# Redesigning a nanobody against a beta-lactamase hydrolase-like protein

The target is a beta-lactamase hydrolase-like protein from Hyphomicrobiales.

Target sequence: MKQVTDKLWISGQPTDADLAVAAQAGIRRIINNRPENEEPTQPGMAEAAALAGQLGMDFVNVPVTPGRYTLEAVRAFQKAFAEAQGPVLAHCKGGTRSLTLWAIGEVLDGRMKLTDIDALGERLGTNLAGAKDWLRTNS

Starting nanobody, numbered sequentially along the chain: EVQLVESGGGLVQPGGSLRLSCAASGGTFSSSLMGWFRQAPGKEREFVAAILPSRGFTAYADSVKGRFTISADNSKNTAYLQMNSLKPEDTAVYYCAKLRGIFEFDWGQGTLVTVSS

Structure prediction before any mutation:
């Protein structure tokens, strides 16, 4: 788990034990950014939602295919994050899609500059070229 | 201060069973994530099983599913690992762990399990 803000963490695909650790650390919502059946070994959306609920956390799906970001997904991510009752863990396979969705939204809303994206990626060890590419194409 | 004391290790033949115990003192127990890890000589410590008693939550490594069962007795502040159908590959020092923070654990001293003919 890598901390993005006071209320937002990102990760790759959590294990069942990772979800239990997140719950114990105070996470209240999981945002899944993986499409169903992306890999044979990934947890199903319904299965993951049931486990999160058992651990006392909400579960929200905002699926994004790698490299295929949309304004709709960015806004769905922002809504899911804003409506959470506490700290959020967002994940995909490696964490890049989750961070990309958040970063695009922050730039669109003026809370972050396009020129700040490289520093964010360096701080979190995450390649955010996809965020920059999307923002340049869609602005 | 949290202290964790493992017991129940020993020598057993392949196909046999053992029950490990982890007595915890200090801190809360039923609301704490408890786990078992193991380390074979020359290898990294690996996850075996976890329990969060207050949520009825359990989790297992793929290599032990169907053979090992984690449980807890909240009145005794004790976690258990029932190990059935033991294999030589299960030979390791088994450590009890209690989650203290994000990815930080308190550890016991370990109990040796040897599975050999």
């Amino acid at each position: 788990m890598k901390q993005v803000t006071d209320k937002l963490w990102i990760s790759g695909q959590p294990t069942d034990a990772d979800l239990a650790v997140a719950a114990q650390a105070g996470i209240r919502r999981i945002i899944n950014n993986r499409p169903e059946n992306e890999e044979p070994t990934q947890p199903g959306m319904a299965e993951a939602a049931a486990l999160a609920g058992q651990l006392g956390m909400d579960f929200v799906n905002v699926p994004v295919t790698p490299g295929r970001y949309t304004l709709e997904a960015v806004r769905a991510f922002q809504k899911a994050f804003a409506e959470a009752q506490g700290p959020v863990l967002a994940h995909c396979k490696g964490g890049t899609r989750s961070l990309t969705l958040w970063a695009i939204g922050e730039v669109l809303d003026g809370r972050m500059k396009l020129t700040d994206i490289d520093a964010l990626g360096e701080r979190l060890g995450t390649n955010l070229a996809g965020a920059k590419d999307w923002l340049r194409t869609n602005s | 201060e949290v202290q964790l004391v493992e017991s129940g290790g020993g020598l057993v033949q392949p196909g046999g069973s053992l029950r490990l115990s982890c007595a915890a003192s200090g801190g809360t127990f039923s609301s704490s994530l408890m786990g078992w890890f193991r380390q074979a000589p020359g290898k990294e410590r690996e996850f075996v099983a976890a329990i969060l008693p207050s949520r009825g939550f359990t989790a297992y490594a793929d290599s032990v599913k169907g053979r090992f069962t984690i449980s807890a007795d909240n009145s005794k502040n004790t976690a258990y690992l029932q190990m059935n159908s033991l294999k030589p590959e299960d030979t390791a020092v088994y450590y009890c762990a209690k989650l203290r923070g994000i990815f930080e654990f308190d550890w016991g001293q370990g109990t040796l399990v040897t599975v050999s003919s």

All structures and outcomes here are computed, and none has been measured in the lab.

## CDR2 and CDR3 on the target's helices

The first candidate is F57L, in the binder's CDR2, where the phenylalanine packs against the target's D16, A20, L51 and L55. Predicted binding is much weaker, and the complex has no reliable pose. Leucine is still hydrophobic, but it probably lacks the broad, flat face needed to span these helical residues.

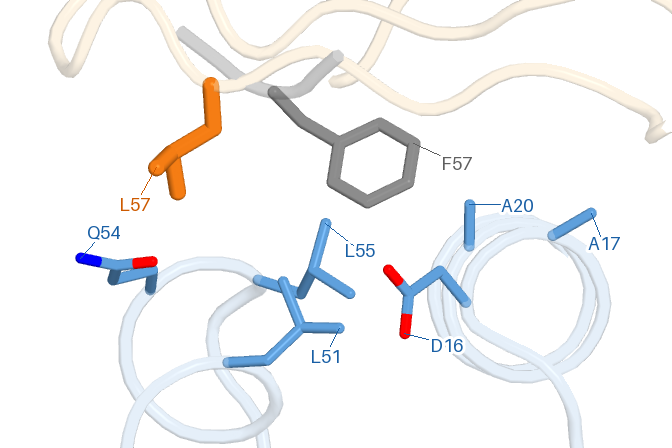
F57L beside target D16, A20, L51 and L55, with the old side chain gray, the new one orange and target residues blue. Each close-up shows one of several predicted models, with close polar atoms joined by dashes; the text goes by what most predictions agree on, which may be fewer bonds.

G56N/I102V changes two loops. The binder's G56, in CDR2, makes a backbone hydrogen bond to target Q54, while I102, in CDR3, rests on target A25. The pair scores above the start and becomes the working design. N56 keeps the hydrogen bond, V102 touches strand residue W9 as well as A25, and the binder's F103 also reaches W9. The added packing may explain the gain, though neither mutation can be credited alone.

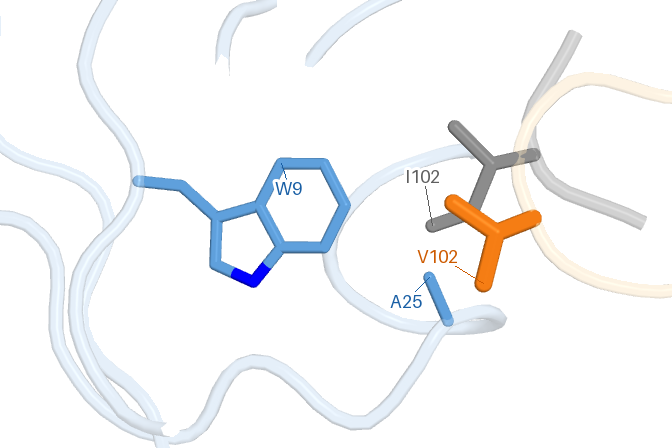
I102V with target W9 and A25.

Next is R55S, in CDR2. The arginine hydrogen-bonds through its backbone to target Q54 and lies against target L55. This candidate is predicted to bind far worse, with no dependable placement on the target. Arginine has a long hydrocarbon stem beneath its charged tip, and serine is probably too short to replace that packing surface.

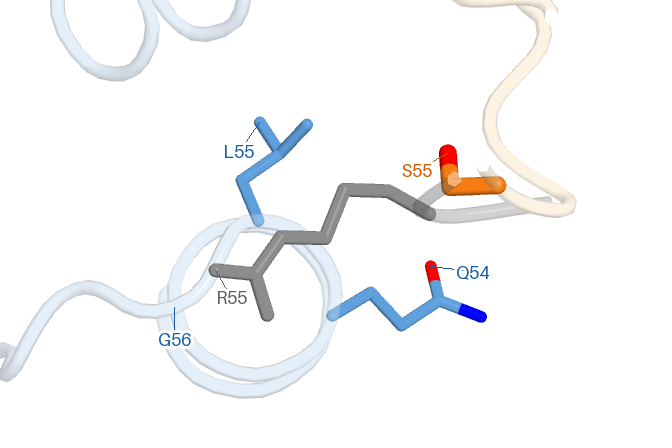
R55S near target Q54, L55 and G56.

F57N puts a small amide in place of the ring that covers target D16, A20, L51 and L55. It scores far below the working design, and its position on the target is uncertain. A polar side chain seems a poor partner for a patch made mostly of alanine and leucine.

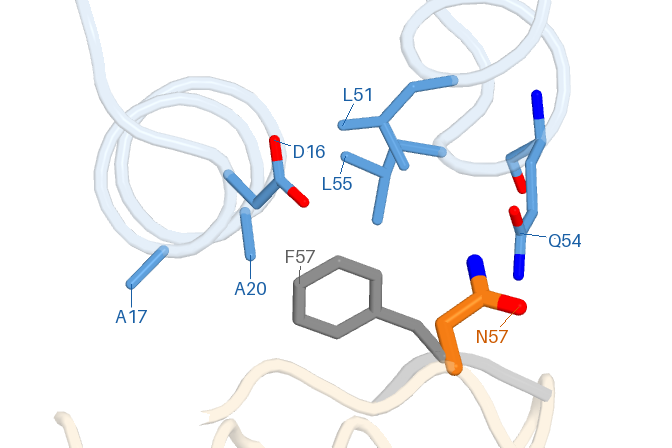
F57N, laid onto the earlier design's pose, with target D16, A20, L51 and L55.

S31E/F103L pairs a CDR1 mutation with one in CDR3. S31 makes a backbone hydrogen bond to target Q24, and F103 contacts target M1, W9 and V21. Predicted binding is about the same, so the working design stays as it is. E31 only grazes Q24, and L103 only brushes V21. The contacts don't explain why so much can be lost at so little cost, but these positions may be more forgiving than 57.

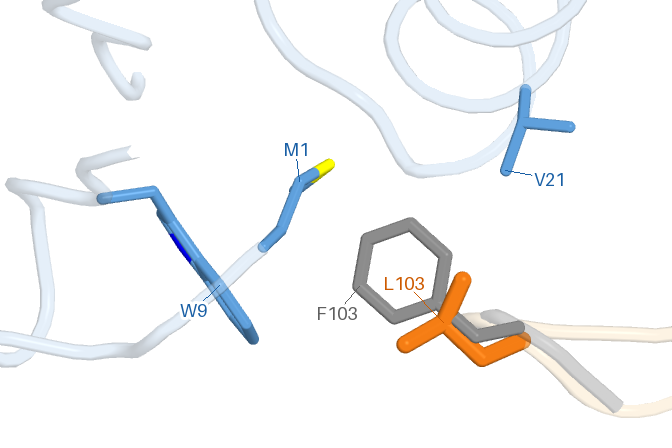
F103L with target M1, W9 and V21.

## Around the target's Q24, Q54 and L55

R55Y swaps the flexible arginine, which contacts target Q54 and L55, for an aromatic ring. Predicted binding is much weaker, and no convincing pose emerges. Bulk alone is apparently not enough, perhaps because a rigid ring cannot follow the path of the arginine's stem.

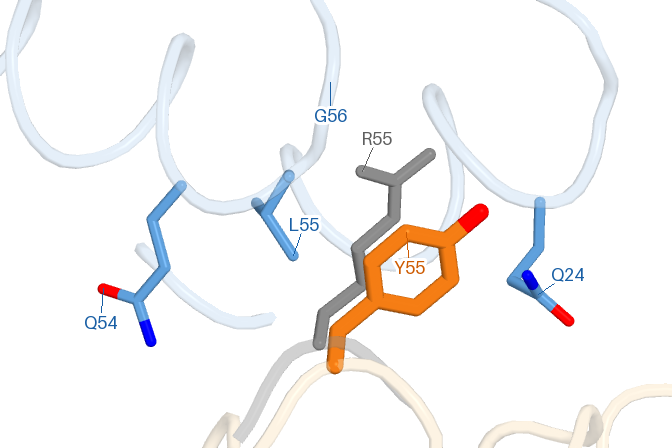
R55Y near target Q24, Q54, L55 and G56.

R55L offers the same two target residues a branched hydrocarbon. It scores below the working design, though by less than the serine or tyrosine did. The new leucine keeps both the backbone bond to Q54 and the packing on target L55. Elsewhere, the binder's N56 loses its bond to Q54, and V102 loses W9. Leucine plausibly mimics the arginine's stem well enough to hold a pose, but with a slightly different seating.

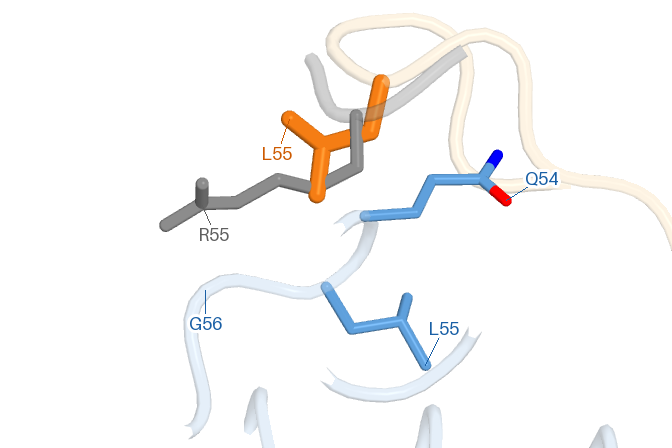
R55L with target Q54, L55 and G56.

In L33H/F103M, the CDR1 leucine being replaced packs on target A20 and V21 and makes a backbone hydrogen bond to Q24. The CDR3 phenylalanine touches target M1, W9 and V21. The candidate is predicted to bind far worse and cannot be placed with confidence. A polar histidine against two nonpolar residues is the likelier culprit, since an earlier candidate tolerated losing F103, but neither mutation is tested alone.

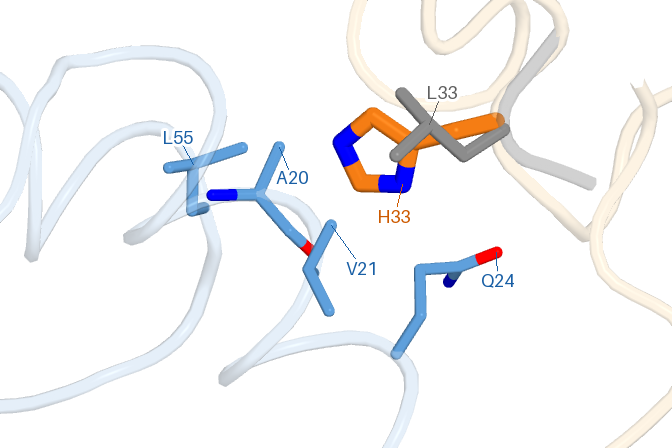
L33H, laid onto the earlier design's pose, with target A20, V21, Q24 and L55.

## CDR2 side chains facing the two helices

F57W enlarges the ring that sits on target D16, A20, L51 and L55. The result scores far below the working design, with no trustworthy pose. Tryptophan preserves the aromatic character, so its larger double ring may simply not fit between the helices.

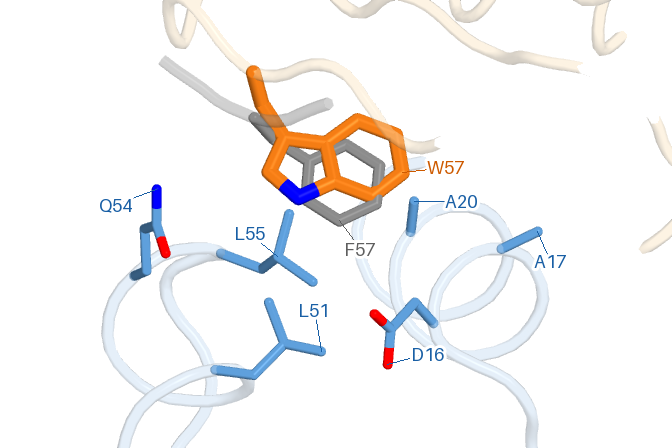
F57W among target D16, A17, A20, L51, Q54 and L55.

F57Y adds just a hydroxyl to the phenylalanine on that patch. Predicted binding is again much weaker, and the placement is unreliable. The hydroxyl may crowd the target or be buried without a hydrogen-bond partner. Taken together, the four replacements suggest a site that selects for both phenylalanine's shape and its nonpolar surface.

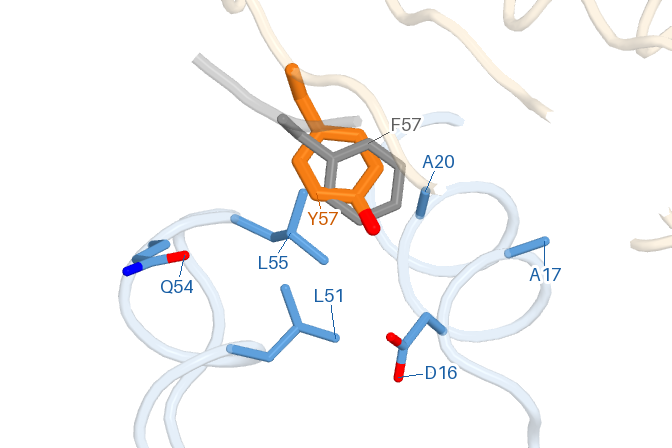
F57Y with target D16, A20, L51 and L55.

R55D reverses the charge of the binder residue that meets target Q54 and L55. It is predicted to bind far worse, and no clear pose is found. Aspartate is short and offers little hydrocarbon for packing. Its charge may also be unwelcome near the end of this helix, although uncharged serine and tyrosine also score far below arginine.

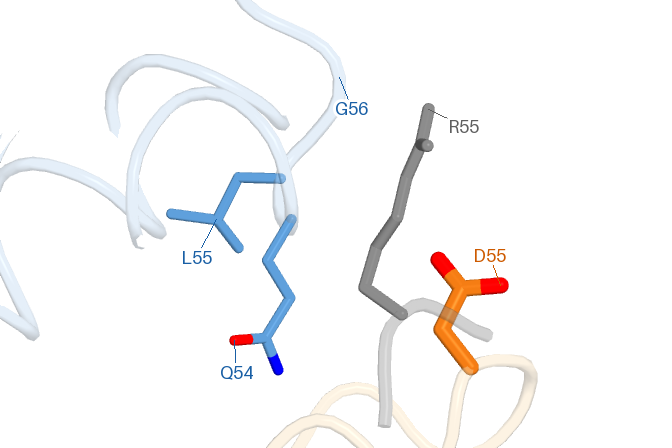
R55D near target Q54, L55 and G56.

L52I moves the branch point of a CDR2 side chain that packs against target Q24. This candidate scores below the working design. I52 still touches Q24, but the binder's L33 loses its backbone bond to that residue. R55 also gives up its bond to Q54 and forms one to the backbone of target L55. Branching closer to the main chain may nudge CDR2 out of its preferred position.

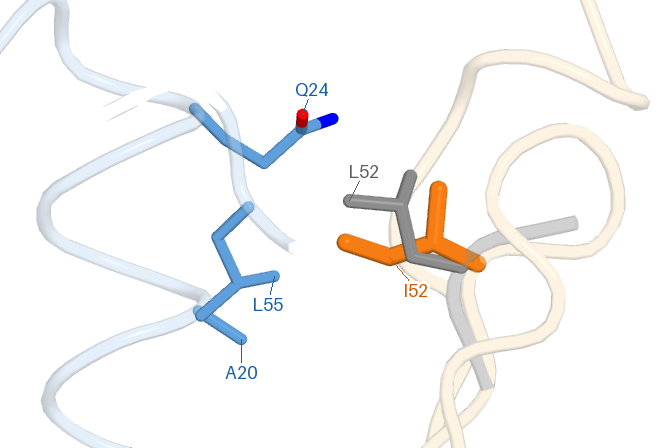
L52I with target A20, Q24 and L55.

## CDR3 and the surface around the target's V21

L99I makes the same exchange in CDR3, where the leucine contacts target V21 and Q24. Predicted binding is stronger, and the mutation joins G56N/I102V in the working design. I99 keeps only V21. The binder's V102 gains target M1 and loses A25, F103 lets go of M1, and L33 loses its backbone bond to Q24. These contacts don't readily explain the gain, though isoleucine may favor a better-fitting loop shape.

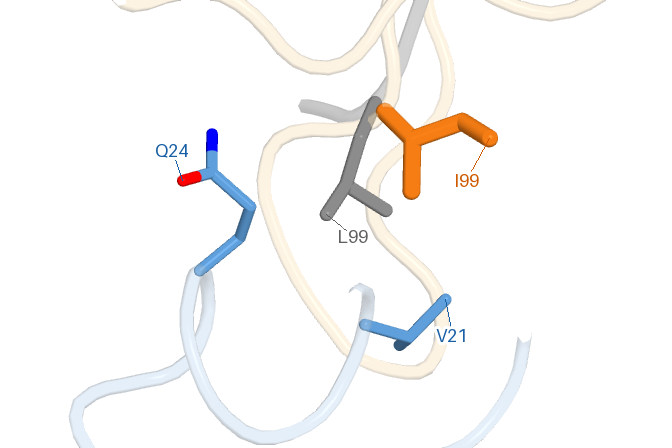
L99I with target V21 and Q24.

V102M lengthens a CDR3 side chain that now touches target M1 and W9. The candidate is predicted to bind better, so it becomes the working design. M102 holds both contacts and extends to target A22, A25 and I27, with F103 packing on W9 alongside it. Flexible, unbranched methionine probably fills a hydrophobic hollow between helix and strand that valine only partly occupies.

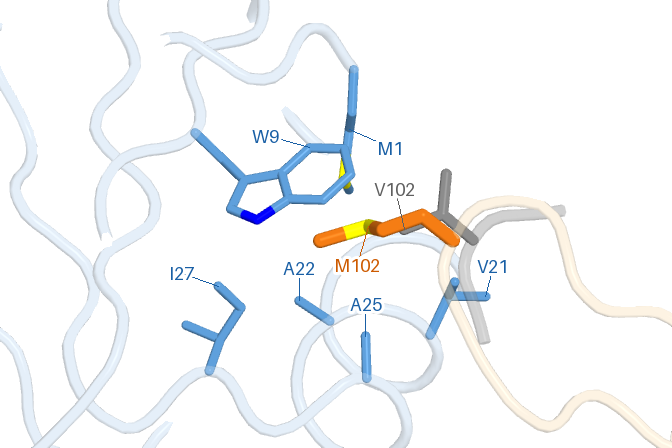
V102M with target M1, W9, A22, A25 and I27.

I99Y places a large ring where the binder's isoleucine rests on target V21. It scores below the working design, which keeps I99. Y99 packs on target Q24 and A25 instead, L33 regains its bond to Q24, and F103 picks up M1 and V21. However, M102 loses M1, W9 and A22. The tyrosine seems to pull methionine away from its hollow, a loss the new contacts do not repay.

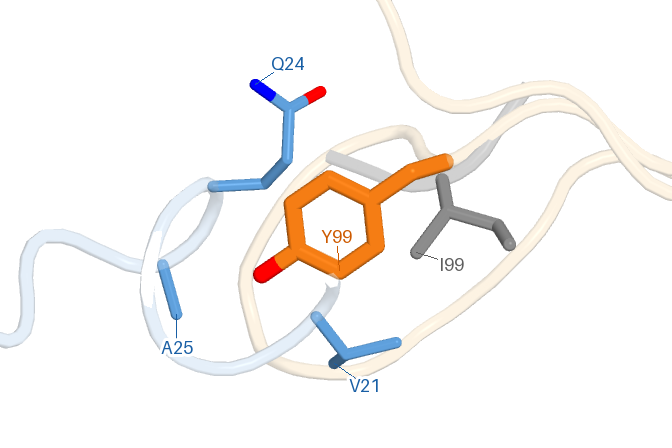
I99Y with target V21, Q24 and A25.

## What this target wants

The best design carries G56N/L99I/I102M relative to the start. It scores far above the starting nanobody, and its interface is predicted with confidence.

Final sequence: EVQLVESGGGLVQPGGSLRLSCAASGGTFSSSLMGWFRQAPGKEREFVAAILPSRNFTAYADSVKGRFTISADNSKNTAYLQMNSLKPEDTAVYYCAKIRGMFEFDWGQGTLVTVSS

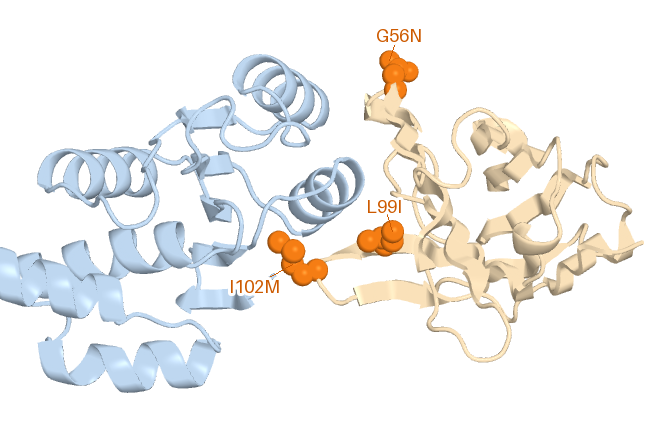
The final complex, with the target pale blue, the binder pale orange and side chains that differ from the start as orange spheres.

The predictions favor a largely hydrophobic interface with closely fitted side chains. In CDR2, keep F57 on the target's D16, A20, L51 and L55, since the smaller, larger and more polar replacements all score far lower. Keep R55, whose long stem can lie along target L55, and prefer leucine to isoleucine at 52. The backbones of binder residues 55 and 56 supply hydrogen bonds to target Q54.

In CDR3, the predictions favor a compact isoleucine at 99 against target V21, and a long, flexible methionine at 102 reaching target M1, W9, A22, A25 and I27. Binder L33 on target A20, V21 and Q24 is probably best left hydrophobic. Framework F47, on target A17, is untested, while positions 31 and 103 look more tolerant on the evidence of one paired change.

Avoid short polar residues or tyrosine at 55, and bulk at 99 that disturbs M102. Judge each contact by its effect on the whole interface: L33's hydrogen bond to target Q24 disappears in a candidate with stronger predicted binding and returns in one predicted to bind worse.